Interviewer: The target is a Bacillota protein containing a replication initiator A N-terminal domain. Its site spans helices, loops and a strand, and the binder is a nanobody.

Target sequence: MENVTFDYKFYRIPKRFFKEDMFRDMTNATKVLYGILLDRKCLSDSNGDAWRDEYGITYIIFTIEEIMNLMNLGNKKVNKMLKELEEHGLIYRRHQGLGRPNKIYVYDLLKADNSNWLPKQIMFGKGSSNEKEVL

Starting nanobody: QVQLQESGGGLVQPGGSLRLSCAASGFTSNNAPMSWVRQAPGEGREWVSTITGKYGFKYYADSVEGRFTIARDNVKNTLYLLMDSLKSDDTAVYYCAREGDDGVGNGYKYWGQGTQVTVSS

Folding the sequences together gives this model.
Amino acid sequence: MENVTFDYKFYRIPKRFFKEDMFRDMTNATKVLYGILLDRKCLSDSNGDAWRDEYGITYIIFTIEEIMNLMNLGNKKVNKMLKELEEHGLIYRRHQGLGRPNKIYVYDLLKADNSNWLPKQIMFGKGSSNEKEVL
Amino acid sequence: QVQLQESGGGLVQPGGSLRLSCAASGFTSNNAPMSWVRQAPGEGREWVSTITGKYGFKYYADSVEGRFTIARDNVKNTLYLLMDSLKSDDTAVYYCAREGDDGVGNGYKYWGQGTQVTVSS
Repeated sequence: MENVTFDYKFYRIPKRFFKEDMFRDMTNATKVLYGILLDRKCLSDSNGDAWRDEYGITYIIFTIEEIMNLMNLGNKKVNKMLKELEEHGLIYRRHQGLGRPNKIYVYDLLKADNSNWLPKQIMFGKGSSNEKEVL
Repeated sequence: QVQLQESGGGLVQPGGSLRLSCAASGFTSNNAPMSWVRQAPGEGREWVSTITGKYGFKYYADSVEGRFTIARDNVKNTLYLLMDSLKSDDTAVYYCAREGDDGVGNGYKYWGQGTQVTVSS
């Protein structure tokens, strides 16, 4: 049985970046960088040898220099863009020690749920109905 | 003096539901991401879900998406995991975990003691 493979002929940019006020302070270059990182994460997810940490979370390796070359941007700009992504909760960078590039964990905003709704069971404990929705 | 304490585990039949709680104390801010991580007998620890601090984005492992709901109550400093449609594969010790505040993460810096969830007929 073959693993599912992802088509990566294009980068997916979440429409939420252009619809939600919380993303107004992200530059368009940063939004494009997110799409590039998400694409590499999705490729890693689909491989039989996916890059997974000790918790089973997919990560990527993507150095500052690689991003600079891919996007034709300077070091300071790329570092600022990565920081913008971290500050918006879209990536996390894990330090690996001396001389090794960081692991980059890309949170898939296309699967994210930021609803403020709390299920009644959470608000009132287990004594509530076993139904997921209570009118 | 920071502490994370899980509760709410128990024995449940397949298809059942449980709510896990994680009381957090001693933290200076609620801006760090918090996660649920589980460990089945004889296996490594497996990430389950994360809620980010600033914007509250919720992320799920593929194995639990659509069945589990993560939530946080910042007034009570409590993280929740609502588990629905439980399967035998969900049997594990569930840990609440939090990153450090400095952004230099070596993975999860703070862990609770865990709460056992057992799904069996």

How do they meet?

Designer: Every structure and binding outcome here is computed by a predictive model, not measured. Numbering is sequential along each chain, not by an antibody scheme. The binder's CDR2 loop lies against target M22, Y107 and L109, CDR3 meets target Y92 and H95, and the framework covers target Y55 and I122. Each trial modifies the best design so far, the parent.

Interviewer: What do the binder substitutions Y55→T, K58→L and Y59→R do?

Designer: Predicted affinity falls sharply. In the parent, binder Y55 rests on target M22 and H88, K58 pairs backbones with target D113, and Y59 lies against target Y107, D108 and A112. The variant has no reliable pose, perhaps because aromatic packing is lost.

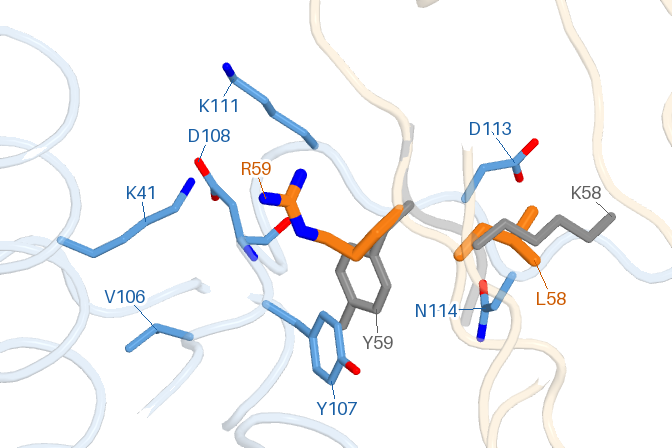
Y59→R and K58→L near target Y107 and D113, with old side chains gray, new ones orange and target residues blue. The close-ups each come from a single predicted structure, whose polar contacts are dashed; only those that persist from model to model count as bonds in the text.

Interviewer: And Y59→V, G105→E and N106→F?

Designer: They are predicted to be very damaging. The parent's G105 hydrogen-bonds through its backbone to target Y92 and H95, while N106 only grazes that area. Larger side chains might disturb the loop, but the new contacts are uncertain.

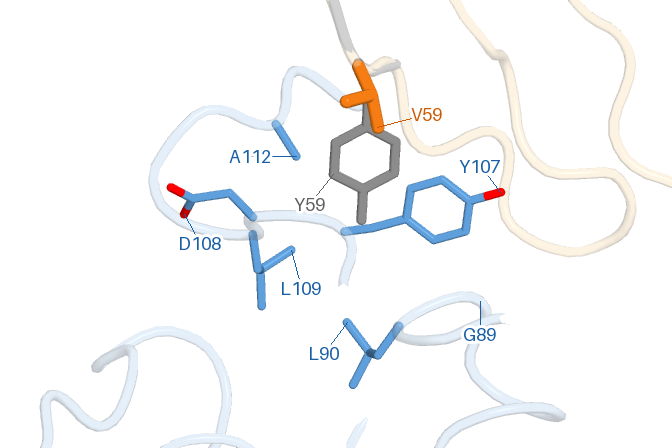
Y59→V beside target Y107, D108 and A112.

Interviewer: How about G56→K with F57→Y?

Designer: That pair is far inferior by the score, with no dependable placement. Binder G56 has little contact, but F57 sits against target M22, F23 and L109, a greasy patch that may not suit a hydroxyl.

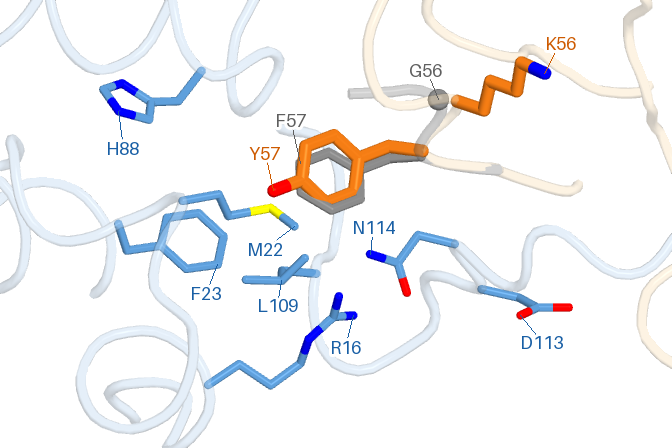
F57→Y and G56→K near target M22, F23 and L109.

Interviewer: What follows from K58→R and N106→D?

Designer: Predicted affinity decreases. Arginine keeps the charge of binder K58, which bonds to the backbones of target D113 and S115, and binder N106 is peripheral. The new pose is uncertain, so contacts leave the loss unexplained.

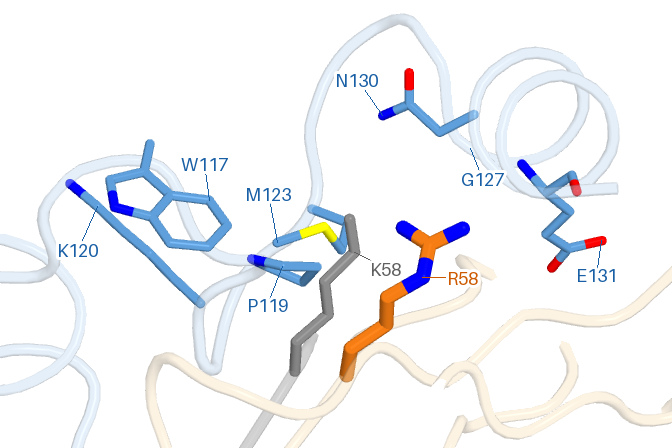
K58→R with target W117, P119 and K120.

Interviewer: And Y55→F with F57→R?

Designer: These are predicted to destabilize the complex greatly. No trustworthy pose emerges; a plausible cause is a charge where the parent's ring meets nonpolar target M22 and L109.

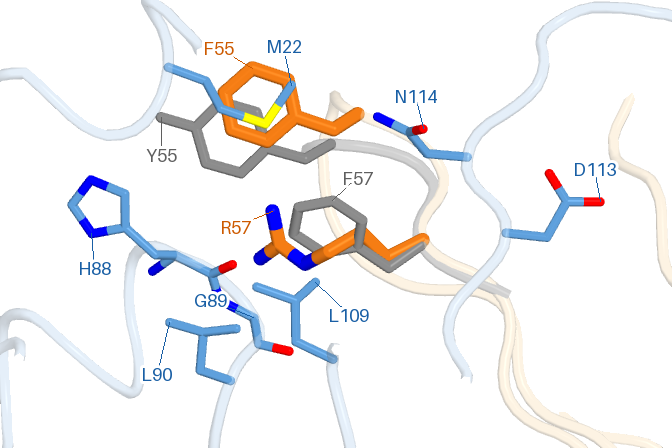
F57→R and Y55→F near target M22, H88 and L109.

Interviewer: What about G56→D and Y108→F?

Designer: Predicted affinity rises, and this becomes the parent. Binder F108 leans on target Y55 as the tyrosine does, so the hydroxyl looks dispensable. Binder D56 has no consistent contact. Neither observation explains the gain.

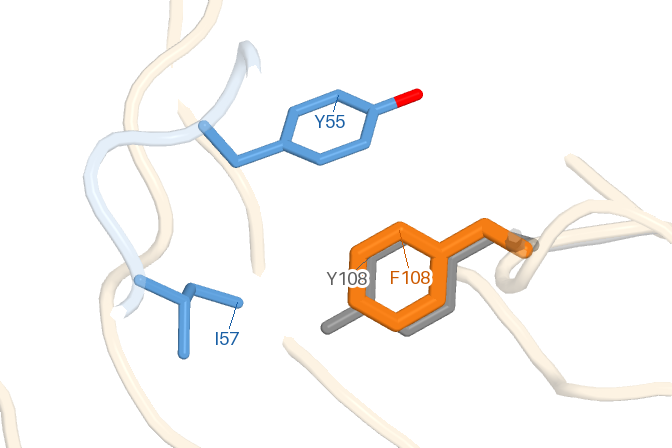
Y108→F beside target Y55 and I57.

Interviewer: How do F57→L, E99→D and N106→D fare?

Designer: Together they are predicted to be advantageous, and all carry forward. Binder L57 keeps target M22 and L109 while giving up F23. D99 adds a hydrogen bond to its packing against target Y92, and Y59 gains one to the backbone of target G89, though position 106 loses its bond to target R94. Smaller side chains may let the loops settle, but no single substitution can be credited.

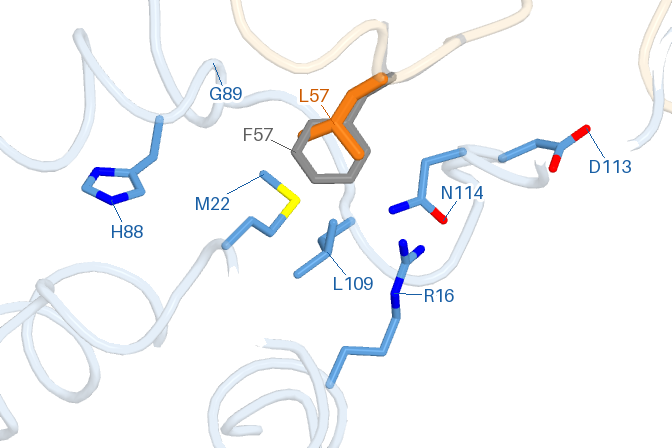
F57→L among target M22, L109 and N114.

Interviewer: And L57→W, Y59→W and F108→D?

Designer: Predicted affinity falls steeply, and the binder cannot be placed reliably. The tryptophans may crowd the surface around target L109 and Y107, while aspartate removes a ring from beside target Y55.

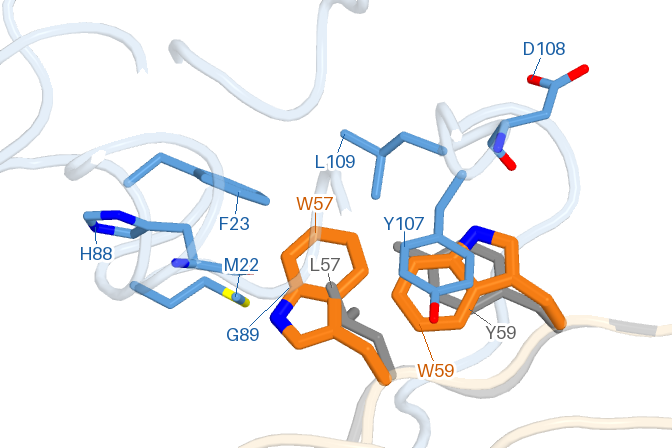
L57→W and Y59→W near target M22, Y107 and L109.

Interviewer: What happens with Y55→F, L57→F and V104→T?

Designer: The variant is inferior by the score. Binder F55 keeps the tyrosine's contacts, F57 spreads onto target F23, H88 and A112, and position 104 still only brushes target H95. However, binder Y59 leaves target D108, and G105 loses its backbone bond to target H95, which may outweigh the extra packing.

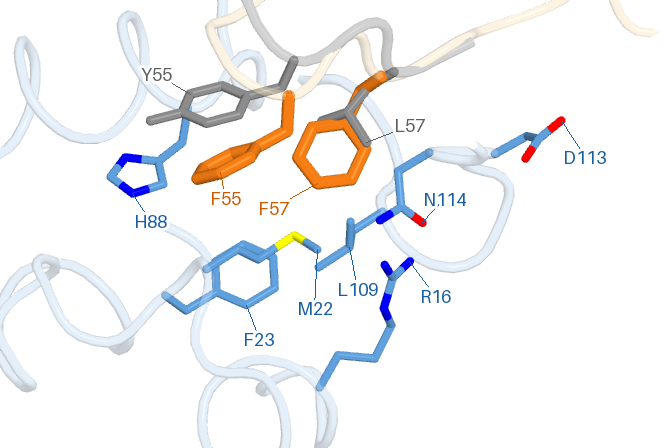
L57→F and Y55→F beside target M22, F23 and H88.

Interviewer: How about Y59→H with G107→D?

Designer: That is predicted to be severely damaging, and the pose is unresolved. Histidine may not reproduce tyrosine's packing or its bond to target G89. Binder G107, which skims target Y92 and R94, may also lack room for a side chain.

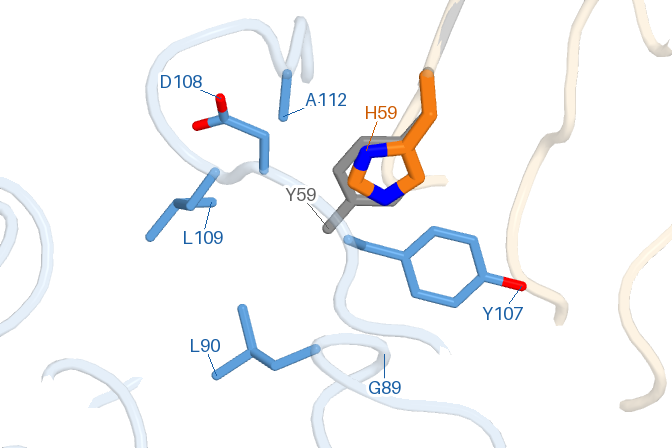
Y59→H near target G89, Y107 and A112.

Interviewer: And D56→T with Y59→M?

Designer: Predicted affinity decreases greatly, with no credible pose. Binder D56 hardly meets the target, so suspicion falls on replacing the ring against target Y107 with a flexible chain.

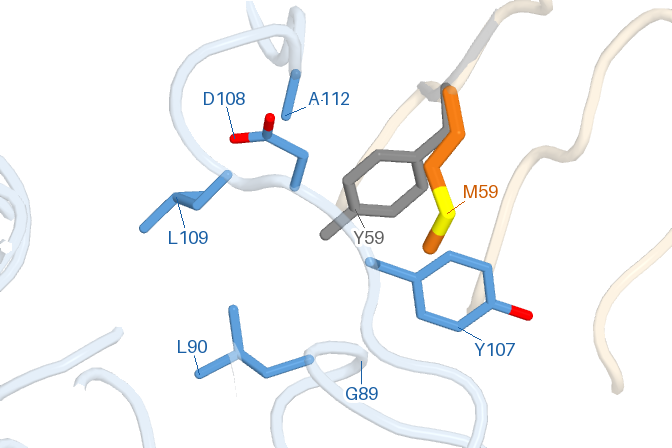
Y59→M near target G89, Y107 and D108.

Interviewer: What do P33→L and G105→T do?

Designer: They are predicted to destabilize the complex. Binder L33 gains packing against target Y92, and D106 a salt bridge with target R94. But T105 lacks glycine's backbone bond to target H95, and F108 parts from target Y55, suggesting that CDR3 shifts.

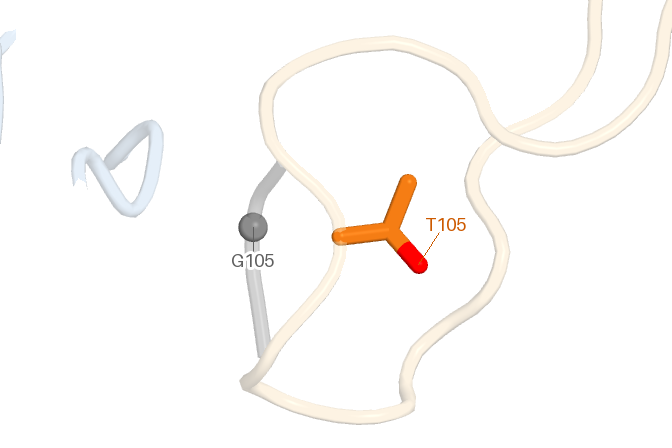
G105→T, with the old binder overlaid on the new pose.

Interviewer: And Y59→V with V104→N?

Designer: By the score, this is far inferior, and its placement is doubtful. The parent's V104 has only glancing contact with target H95, so the likelier cause is that valine at 59 cannot reach across target G89, Y107 and A112.

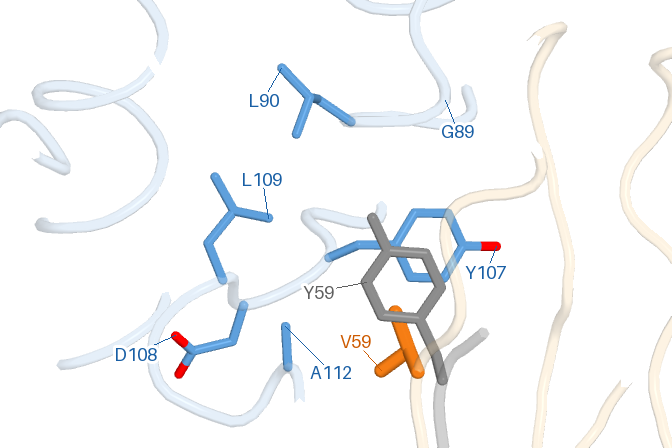
Y59→V with target G89, Y107 and A112.

Interviewer: What about Y55→F and D106→N?

Designer: Predicted affinity increases, making this the parent. Binder F55 keeps target M22 but releases H88, the restored N106 bonds through its backbone to target Y92, and T52 picks up target Y107. Those additions may account for the gain, though the substitutions' shares cannot be separated.

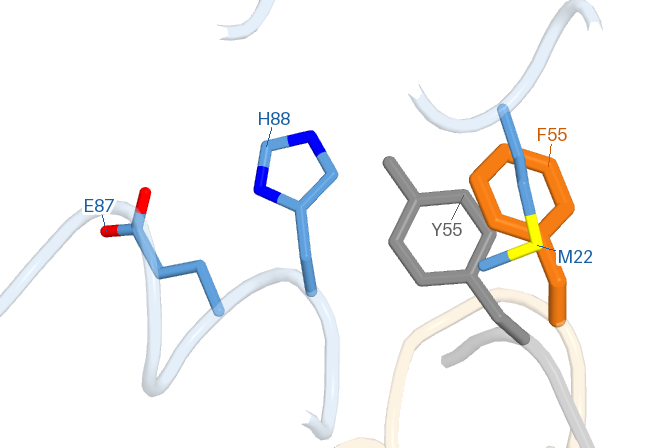
Y55→F beside target M22, E87 and H88.

Interviewer: How do D56→Q, L57→F and V104→T fare?

Designer: Predicted affinity falls a long way. Binder Q56 makes only faint contact, while F57 adds target F23, A112 and N114. Yet T104 loses valine's packing against target H95, and binder T52 and Y59 withdraw from target Y107 and D108, respectively. L57→F and V104→T again lose together, so either could be responsible.

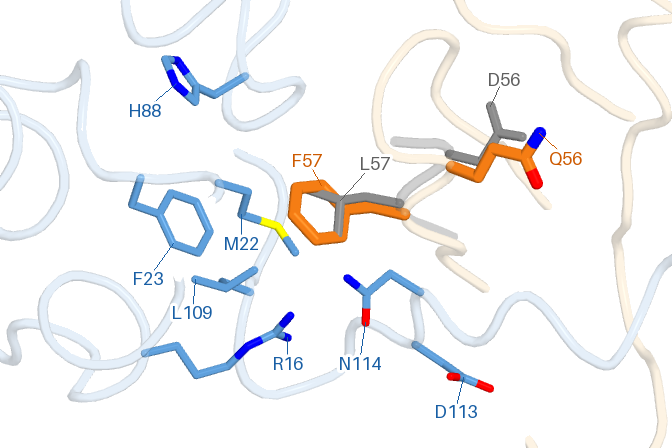
L57→F and D56→Q near target M22, F23 and N114.

Interviewer: And N106→V with F108→L?

Designer: They are predicted to be strongly destabilizing. Binder position 106 loses its backbone bond to target Y92, and L108 fails to hold target Y55, where a flat ring probably fits better than a branched chain.

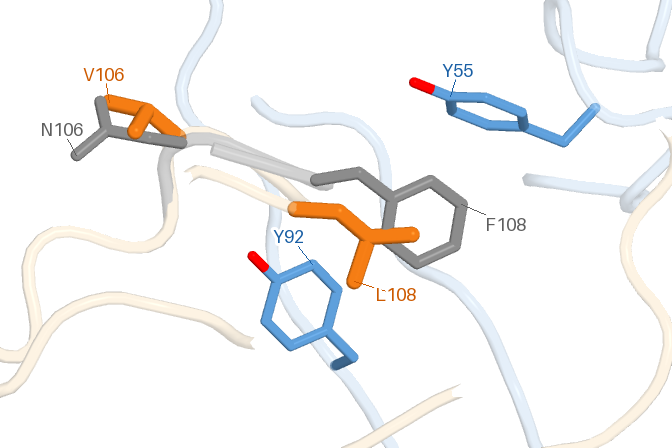
N106→V and F108→L with target Y55 and Y92.

Interviewer: What follows from K54→T, L57→I and N106→D?

Designer: Predicted affinity decreases sharply, leaving no convincing pose. Binder K54 scarcely reaches target E87. Isoleucine's earlier branching might fit target M22 and L109 poorly, or the bond from binder 106 to target Y92 might go, though D106 also appears in an earlier gain.

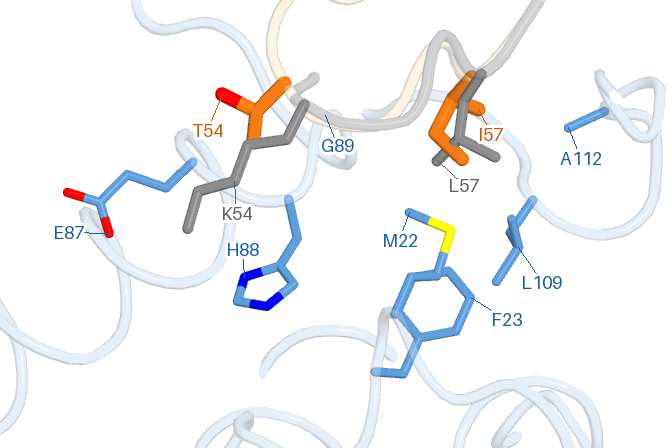
L57→I and K54→T near target M22, E87 and L109.

Interviewer: And K58→I with G105→F?

Designer: This trial is predicted to be highly damaging. In the parent, these positions pair backbones with target D113 and H95, respectively. Branching or bulk could distort that pairing, but the variant's pose is too uncertain to tell.

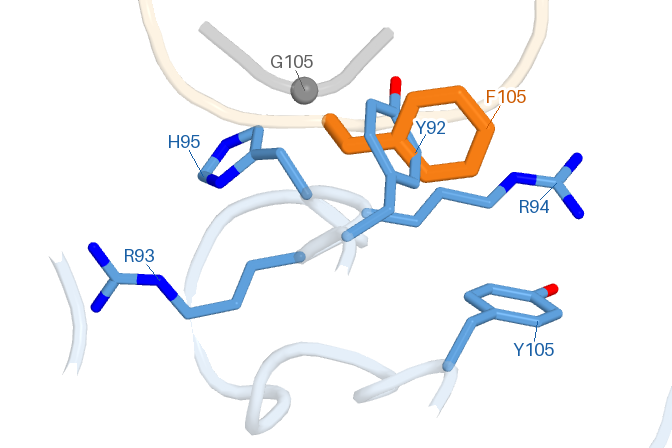
G105→F near target Y92, R94 and H95.

Interviewer: Which design is best overall?

Designer: The one from the Y55→F and D106→N trial, far superior to the start by the score. It carries Y55→F, G56→D, F57→L, E99→D and Y108→F.

Final sequence: QVQLQESGGGLVQPGGSLRLSCAASGFTSNNAPMSWVRQAPGEGREWVSTITGKFDLKYYADSVEGRFTIARDNVKNTLYLLMDSLKSDDTAVYYCARDGDDGVGNGFKYWGQGTQVTVSS

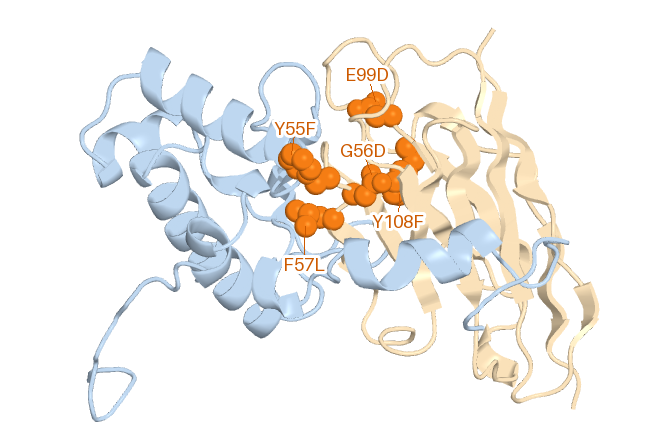
The final complex, with the target pale blue, the binder pale orange and side chains differing from the start as orange spheres.

Interviewer: What does this target want from a binder?

Designer: Since substitutions come in groups, single-position preferences are inferences. In CDR2, the predictions favor tyrosine at 59, packed against target Y107 and bonded to G89; every variant replacing it fares much worse. They also favor leucine at 57 on target M22 and L109, an aromatic at 55, and lysine at 58, its backbone paired with target D113.

In CDR3, they favor D99 and N106 bonding to target Y92, V104 and G105 along target H95, and phenylalanine at 108 against target Y55. The unvaried framework contributes too: R45, W47 and W111 meet target Y55, D62 forms a salt bridge with target K111, and R19, Y80 and L82 engage target I122.

The predictions argue against charge or extra bulk at binder 57, a side chain at 105, and losing the ring at 108. Added packing in one place does not appear to repay lost contacts at these anchors.